The target is an ATP-binding protein from Mesorhizobium, possibly a single domain of it.

Target sequence: MVQNVLVLLLGFPGVGKLTIARELGAALPARVIDNHWINNPILALLADDGLGKLPDAVWEQTAKVRQAILDTIATLCAPAANFIFTNSGIQEDARSLASYEQLKDASDRRRALFVPVRLLCDEDELVRRVTSPTRRDRLKSIDPEAARQRSRMASVLDPKHPNSLTVDVTAISVEEATEKIHEHVKGLVALSVSDTIVP

Starting nanobody, numbered sequentially along the chain: QVQLQESGGGLVQAGGSLRLSCAASGSTSSINGMGWYRQAPGKEREFVAAISRSGSAIYADSVKGRFTISRDNAKNTVYLQMNSLKPEDTAVYYCAVLLNSPPRLRYWGQGTQVTVSS

Predicted starting complex, target first:
């Protein structure tokens, strides 16, 4: 029985984070919280004002929304509930680290099992995925050259967390990646044997 | 900051018994679950058994009725009594613990070899 687990999927845009999150969410089960869903309440208010670059203050507001969601999870959600978050997670980016720490802290407050998962994909395959007709709608803000530069110039955040898993998804399907993550989560949960849990 | 030391592995004939021990040291006051995994050559590490602080145990189906897990909380030690051993039980056996207090981290031991001859 998988209970009280918070999974964080980290990976560059185009790697398939949300698709994997939805499949894993059906299997655990878990509630999926995509990073865009956190940002959109704030960003939607700015869509028609003509701003070219967004001030740092905008991102301070999205961080408050994230914190409100995490506070709700930590104190109001059912104790047994499972959650899956997605994030790009760029090693060289202070906001990525800050978001990671928010999630880790909320997991600690809830006494949850925190499971960060890094999804890696080779440069050429990532470029192929962002240009694929079947993926284009989910990757609207990503052009192939931006994906190539990110793969060359940055790394997926490596939290060095003892519970973490790294999965290279270059040559495996969404179903195979989901199964690897699910087995990893089940292995960690086995060490959380409940004294009184009945199926 | 938890260290785990397994002992008790060895060579045994099919049908025989072995008892594995694993002592935890270091920052042990928040240890939650203690358990055993195993890894046969060329296979992935698989769950064997786990036991809660209060003594509630769970077993993989392949070992139910043959293996018994127990723990001594005062010594921070977990035991695996393995009876009716089969050649399929041949593997490196790893002790694992999970901390109860945040952050809830898993630690592994170094492993101890169990070999069951036919």
């Amino acid at each position: 029985m998988v209970q009280n687990v918070l999974v964080l999927l980290l990976g560059f845009p185009g790697v398939g984070k949300l698709t994997i999150a939805r499949e894993l969410g059906a299997a655990l089960p878990a509630r999926v919280i995509d990073n865009h869903w956190i940002n959109n309440p704030i960003l939607a208010l700015l869509a028609d004002d003509g701003l070219g670059k967004l001030p740092d203050a905008v991102w301070e507001q999205t961080a408050k929304v994230r914190q409100a969601i995490l506070d709700t999870i930590a104190t109001l959600c059912a104790p047994a509930a499972n959650f899956i978050f997605t994030n790009s997670g760029i090693q060289e980016d202070a906001r990525s680290l800050a978001s990671y720490e928010q999630l880790k802290d909320a997991s600690d407050r809830r006494r949850a099992l925190f499971v960060p998962v890094r999804l890696l994909c080779d440069e050429d395959e990532l470029v192929r995925r962002v240009t694929s007709p079947t993926r284009r709608d989910r990757l609207k803000s990503i052009d192939p050259e931006a994906a190539r530069q990110r793969s060359r110039m940055a790394s997926v955040l490596d939290p060095k967390h003892p519970n973490s898993l790294t999965v290279d998804v270059t040559a495996i399907s969404v179903e195979e990646a989901t199964e690897k993550i699910h087995e990893h989560v089940k292995g960690l949960v086995a060490l959380s044997v409940s004294d009184t849990i009945v199926p | 900051q938890v260290q785990l030391q397994e002992s008790g592995g060895g060579l045994v004939q099919a049908g025989g018994s072995l008892r594995l021990s694993c002592a935890a040291s270091g920052s042990t006051s928040s240890i939650n679950g203690m358990g055993w995994y195993r890894q046969a050559p060329g296979k992935e590490r698989e769950f064997v058994a786990a036991i809660s602080r209060s003594g509630s145990a769970i077993y993989a189906d392949s070992v139910k009725g043959r293996f018994t897990i127990s723990r001594d909380n005062a010594k921070n030690t977990v035991y695996l009594q393995m009876n009716s051993l089969k050649p399929e039980d041949t593997a490196v056996y790893y002790c694992a613990v999970l901390l109860n207090s945040p952050p809830r981290l898993r630690y592994w031991g170094q492993g101890t070899q169990v070999t069951v001859s036919s």

All structures and binding outcomes here are computed predictions, and none has been tested by experiment.

## Step 1: position 106

We change the binder's arginine 106 to leucine. This CDR3 arginine lies against the target's Leu188 and Leu191, and its backbone hydrogen-bonds to Asn163. The substitution is predicted to favor binding strongly, and the variant becomes the parent.

Leu106 keeps the backbone bond and packs against target Pro162, Asn163 and Leu188. Binder Tyr37 trades its packing on Leu191 for packing and a hydrogen bond with His184, while binder Ile58 reaches Lys186. A compact, uncharged side chain probably suits this largely nonpolar site.

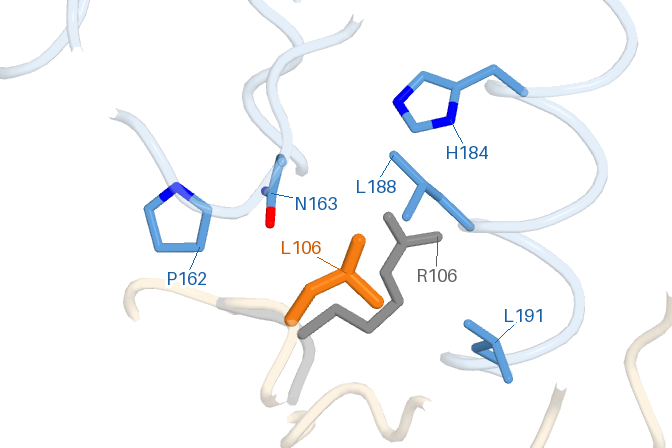
Arginine 106 (old, gray) to leucine (new, orange), with target Pro162, Asn163, His184, Leu188 and Leu191 in blue. The close-ups each come from a single predicted structure, whose polar contacts are dashed; only those that persist from model to model count as bonds in the text.

## Step 2: positions 32 and 98

Asparagine 32 goes to isoleucine and leucine 98 to arginine. In CDR1, Asn32 hydrogen-bonds to the target's Ser192 backbone and touches Val193 and Ser194; in CDR3, Leu98 rests on Leu188, Leu191 and Ser192. The pair is expected to lower affinity sharply and is dropped.

No reliable complex emerges. Losing the hydrogen bond or placing charge among leucines could each be responsible.

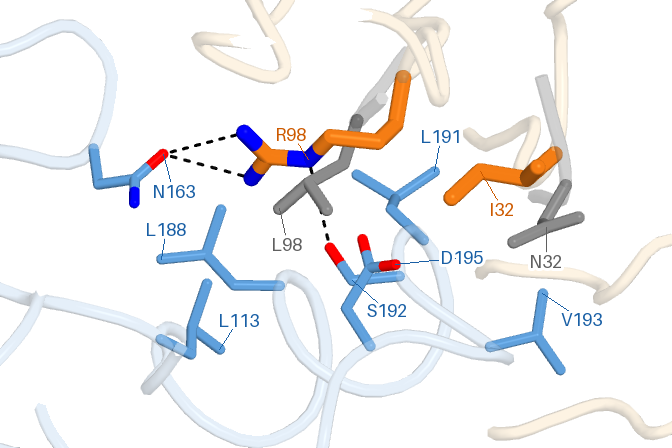
Asparagine 32 to isoleucine and leucine 98 to arginine, with target Leu188, Leu191, Ser192 and Val193.

## Step 3: positions 52 and 98

Serine 52 becomes alanine and leucine 98 becomes tryptophan. Ser52, in CDR2, only grazes target Ala190 and Asp195, while Leu98 sits on the Leu188–Ser192 stretch of helix. Predicted affinity stands far below the parent's, so neither is kept.

Ala52 still grazes Ala190. Trp98 reaches target Leu113 but leaves Leu188, and binder Pro102 and Arg104 lose contacts with Arg111. The large ring may be displacing CDR3.

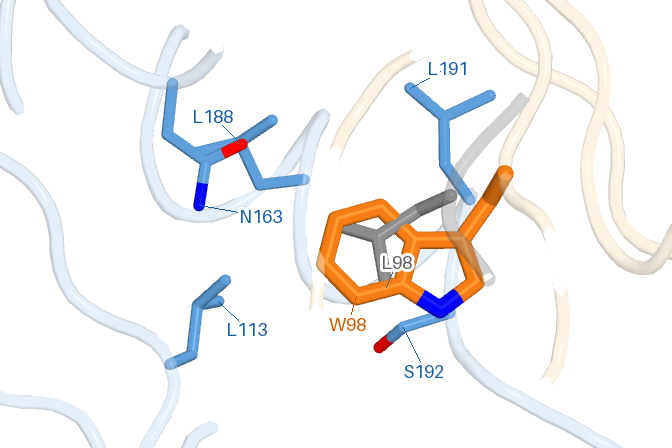
Leucine 98 to tryptophan, with target Leu113, Leu188, Leu191 and Ser192.

## Step 4: position 52

Now serine 52 goes to alanine alone, removing the hydroxyl from a residue that skims target Ala190 and Asp195. In the model this variant binds about as well as the parent, which stays.

Ala52 brushes Ala190, and binder Arg104 picks up Ala112. The hydroxyl seems dispensable, which points to tryptophan as the trouble in step 3.

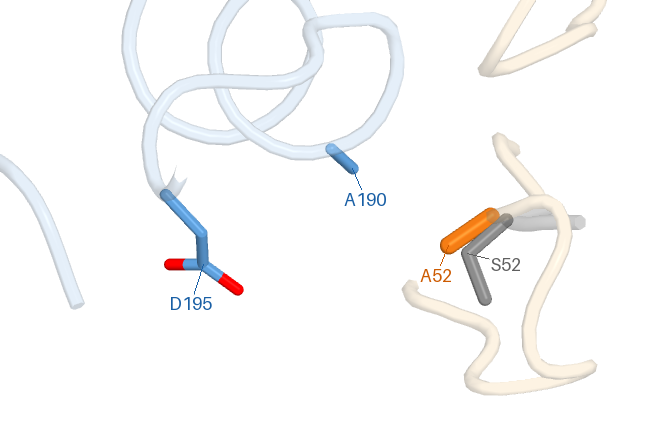
Serine 52 to alanine, with target Ala190 and Asp195.

## Step 5: position 106

We replace leucine 106, nestled against target Pro162, Asn163 and Leu188, with tryptophan. Computed binding is greatly reduced, and leucine stays.

The variant finds no dependable binding arrangement. Being hydrophobic is apparently not enough; the indole is probably too large for the space between loop and helix.

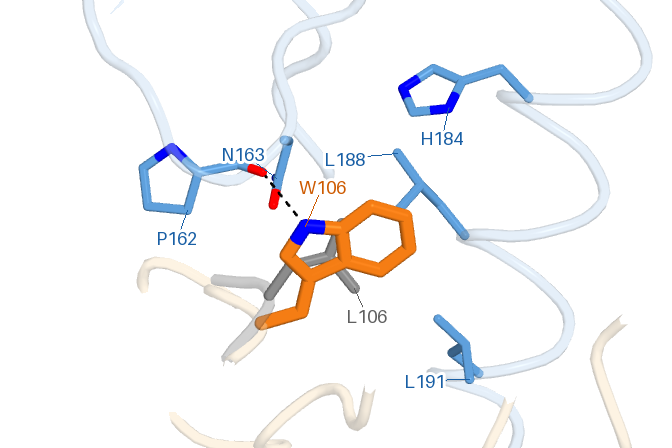
Leucine 106 to tryptophan, with target Pro162, Asn163, Leu188 and Leu191.

## Step 6: positions 102 and 104

In CDR3, proline 102 becomes valine and arginine 104 becomes histidine. Pro102 leans on target Arg111. Arg104 packs against Leu113 and hydrogen-bonds to Ser192, to the Arg111 backbone and, through its own backbone, to Asn163. The pair is predicted to be binding-neutral and is not adopted.

Val102 still touches Arg111, and His104 retains Leu113 and the Asn163 bond. The arginine's side-chain bonds may matter little, or be offset by a new bond from binder Trp108 to the Pro162 backbone.

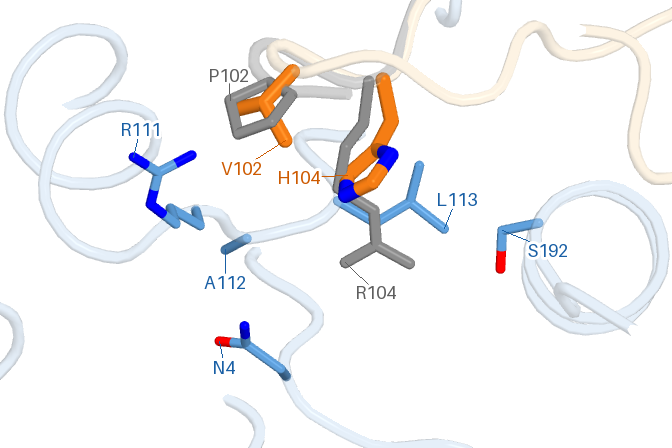
Proline 102 to valine and arginine 104 to histidine, with target Arg111, Leu113 and Ser192.

## Step 7: position 103

Proline 103, a CDR3 residue in glancing contact with target Asp108 and Ala112, goes to glutamate. This is expected to leave affinity intact, and the parent is unchanged.

Glu103 makes no lasting target contact, and binder Pro102 slips off Arg111. The charge probably faces solvent.

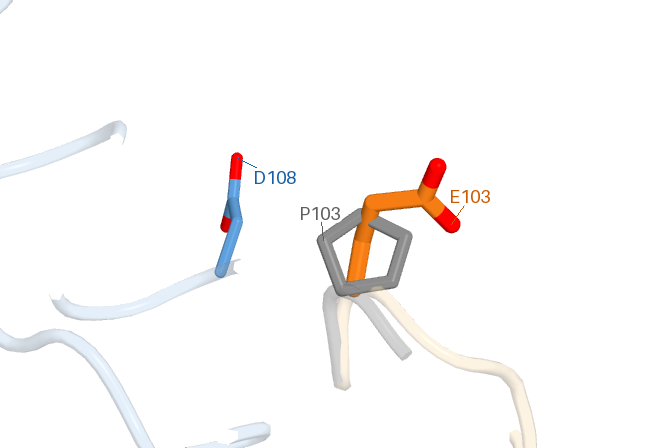
Proline 103 to glutamate, with target Asp108.

## Step 8: positions 52 and 106

Serine 52 becomes asparagine and leucine 106 becomes tyrosine. The serine lightly touches target Ala190 and Asp195; the leucine packs on Pro162, Asn163 and Leu188. Modelled affinity falls far below the parent's, and both are discarded.

No trustworthy complex is found. An aromatic ring at 106 is suspect after step 5, but Asn52 may contribute.

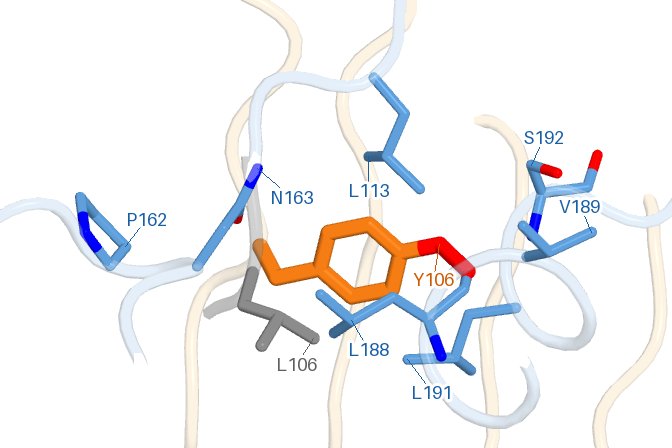
Leucine 106 to tyrosine, with target Pro162, Asn163, Leu188 and Leu191.

## Step 9: position 35

We change glycine 35 to aspartate. This CDR1 glycine just reaches target Leu191. The variant is predicted to be a much weaker binder, so glycine remains.

The model cannot place it with confidence. A carboxylate buried beside a leucine would likely shed its water without finding a partner.

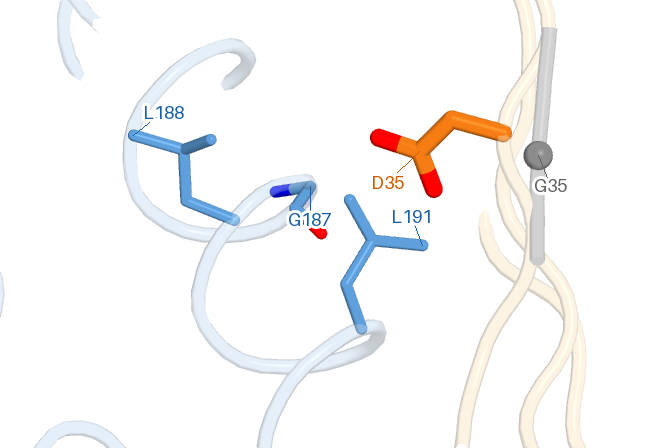
Glycine 35 to aspartate, with target Gly187, Leu188 and Leu191.

## Step 10: positions 52 and 58

In CDR2, serine 52 goes to tryptophan and isoleucine 58 to phenylalanine. Ser52 skims target Ala190 and Asp195, and Ile58 lies against Lys186. Predicted binding drops steeply, and the parent stands.

Trp52 hydrogen-bonds to the Ala190 backbone and touches Ser194, while Phe58 covers Lys186, Gly187 and Ala190. Binder Asn32 loses its Ser192 bond, but the contacts do not really explain so large a loss.

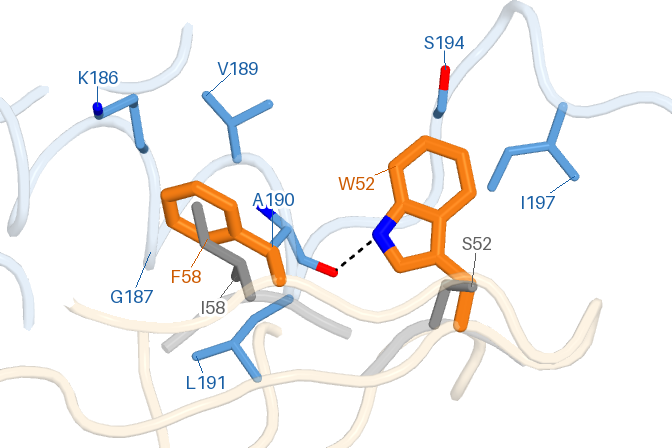
Serine 52 to tryptophan and isoleucine 58 to phenylalanine, with target Lys186, Gly187, Ala190 and Ser194.

## Step 11: position 50

Alanine 50, which presses on target Leu191 from CDR2, becomes proline. The substitution disfavors binding in the model and is left behind.

Pro50 touches both Ala190 and Leu191, but binder Tyr37 loses His184 and Ile58 loses Lys186. The ring may shift how the helix sits on the nanobody.

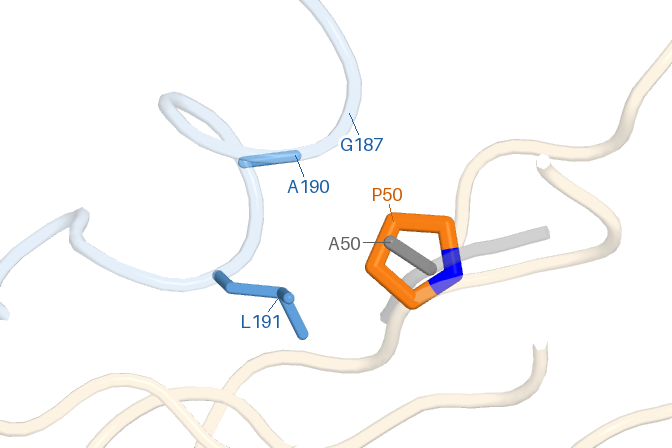
Alanine 50 to proline, with target Gly187, Ala190 and Leu191.

## Step 12: position 106

Leucine 106, between target Pro162, Asn163 and Leu188, goes to histidine. This is expected to lower affinity greatly, and we keep leucine.

No convincing complex forms. A flat, polar ring is presumably a poor substitute for branched hydrocarbon here.

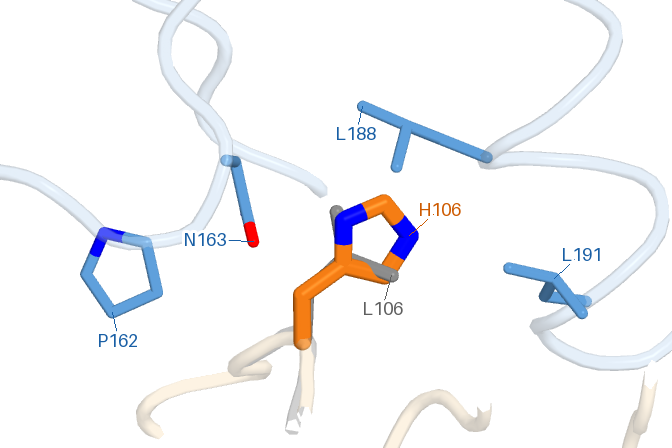
Leucine 106 to histidine, with target Pro162, Asn163, Leu188 and Leu191.

## Step 13: positions 52 and 102

Serine 52 becomes alanine and proline 102 becomes glutamate. The serine grazes target Ala190 and Asp195; the proline rests on Arg111. Predicted affinity stands above the parent's, and both substitutions carry forward.

Ala52 brushes Ala190 and Val193, and Glu102 packs against Arg111. Since Ala52 alone was neutral, the gain probably comes from glutamate or the combination. Opposite charges may help, although no salt bridge appears.

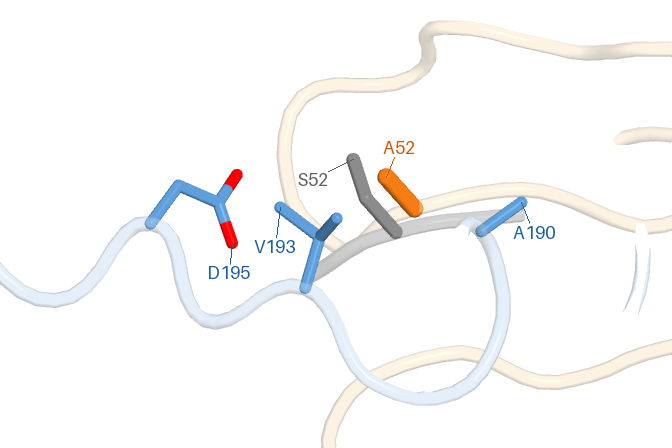
Serine 52 to alanine, with target Ala190, Val193 and Asp195.

## Step 14: positions 50 and 96

Alanine 50 goes to arginine and alanine 96, in CDR3, to serine. Both face target Leu191, Ala50 closely and Ala96 marginally. The variant is computed to bind much more weakly than the parent and is set aside.

Its placement is unresolved. Arginine plausibly crowds the helix, though serine's share is unknown.

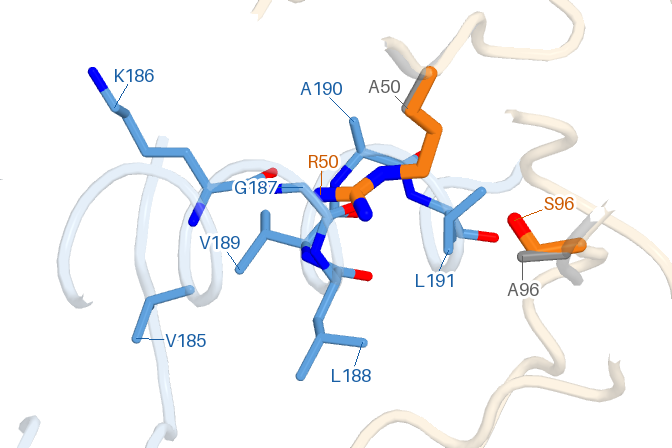
Alanine 50 to arginine and alanine 96 to serine, laid onto the parent's pose, with target Gly187, Ala190 and Leu191.

## Step 15: position 33

We change glycine 33 to tyrosine. This CDR1 glycine makes a backbone-to-backbone hydrogen bond with target Leu191. Modelled binding is severely reduced, so glycine stays.

No reliable pose remains. Backbones this close probably leave no room for a ring.

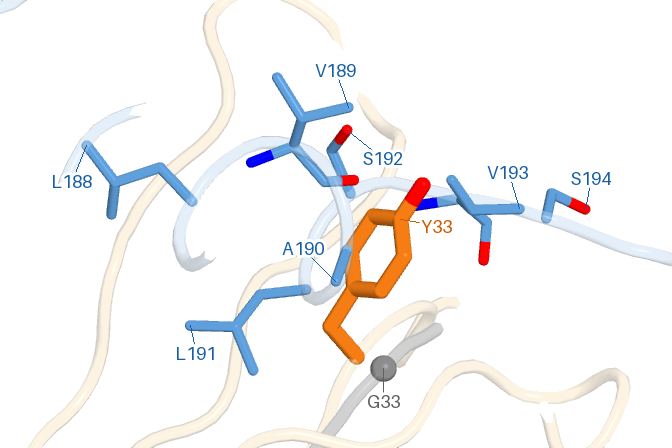
Glycine 33 to tyrosine, laid onto the parent's pose, with target Ala190, Leu191, Ser192 and Val193.

## Step 16: position 106

Leucine 106 becomes asparagine, putting an amide where hydrocarbon meets target Pro162, Asn163 and Leu188. This is predicted to disfavor binding strongly and is not kept.

Asn106 adds a side-chain hydrogen bond to Asn163 but loses the packing. Binder Glu46 also loses its salt bridge to Lys180, and Asp61 its backbone bond to Glu183. With size roughly matched, nonpolar character looks important.

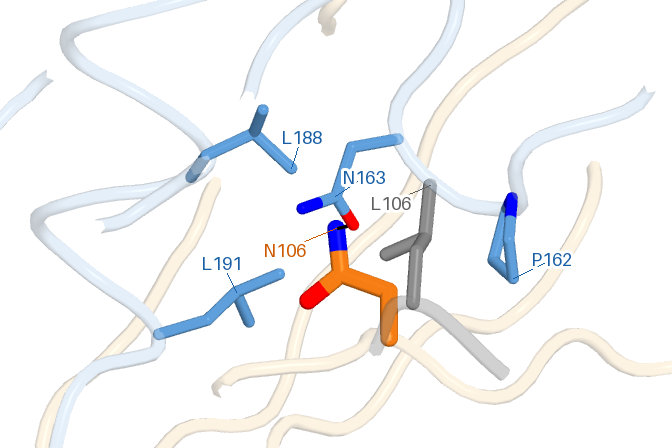
Leucine 106 to asparagine, with target Pro162, Asn163, Leu188 and Leu191.

## Step 17: position 106

Leucine 106, still against target Pro162, Asn163 and Leu188, returns to the original arginine. Affinity is expected to fall sharply, and leucine is retained.

The complex is no longer confidently modelled. This mirrors step 1: Ala52 and Glu102 apparently cannot compensate for a long, charged side chain here.

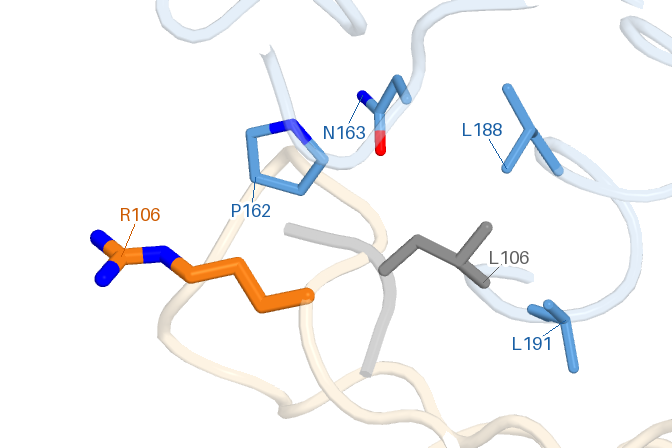
Leucine 106 to arginine, with target Pro162, Asn163, Leu188 and Leu191.

## Step 18: position 35

Glycine 35, at the edge of contact with target Leu191, goes to serine. Predicted affinity rises above the parent's, and the substitution is kept.

Ser35 now packs on Leu191, and binder Trp108 hydrogen-bonds to the Pro162 backbone, although Asn32 loses its Ser192 bond and Leu106 its packing on Asn163. Serine probably fills a small gap without aspartate's charge.

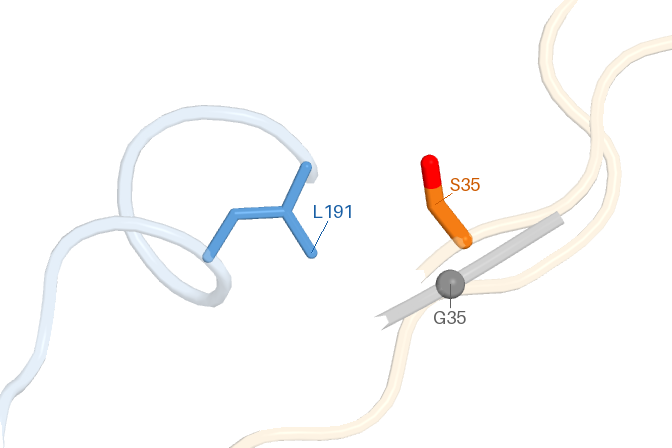
Glycine 35 to serine, with target Leu191.

## What the target wants

The best design carries Ser35, Ala52, Glu102 and Leu106, and is predicted to bind far better than the starting nanobody.

Final sequence: QVQLQESGGGLVQAGGSLRLSCAASGSTSSINGMSWYRQAPGKEREFVAAIARSGSAIYADSVKGRFTISRDNAKNTVYLQMNSLKPEDTAVYYCAVLLNSEPRLLYWGQGTQVTVSS

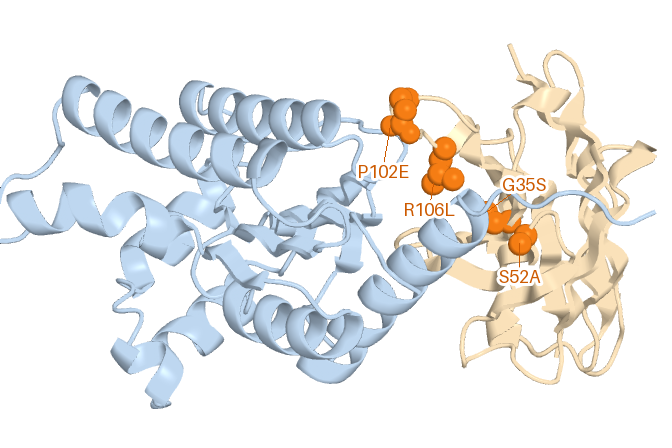
The final complex, target pale blue and binder pale orange, with side chains that differ from the start as orange spheres.

The predictions favor a close fit around the target's Leu191, using small binder residues: glycine at 33 for the backbone bond, serine at 35 and alanine at 50, with Leu98 alongside. At 106 they favor leucine, against Leu188, over every aromatic, polar or charged alternative tried. The backbones of binder residues 104 and 106 bond to target Asn163, while framework Tyr37, Glu46 and Phe47 hold the helix at His184, Lys180 and Glu183.

The periphery is more forgiving. Position 52 accepts serine or alanine, 103 and 104 tolerate change, and glutamate at 102 seems to suit the target's Arg111. The predictions argue against charge beside Leu188 and Leu191, proline at 50, and bulky rings at 33, 98 or 106. Extra contacts alone do not make a better predicted binder.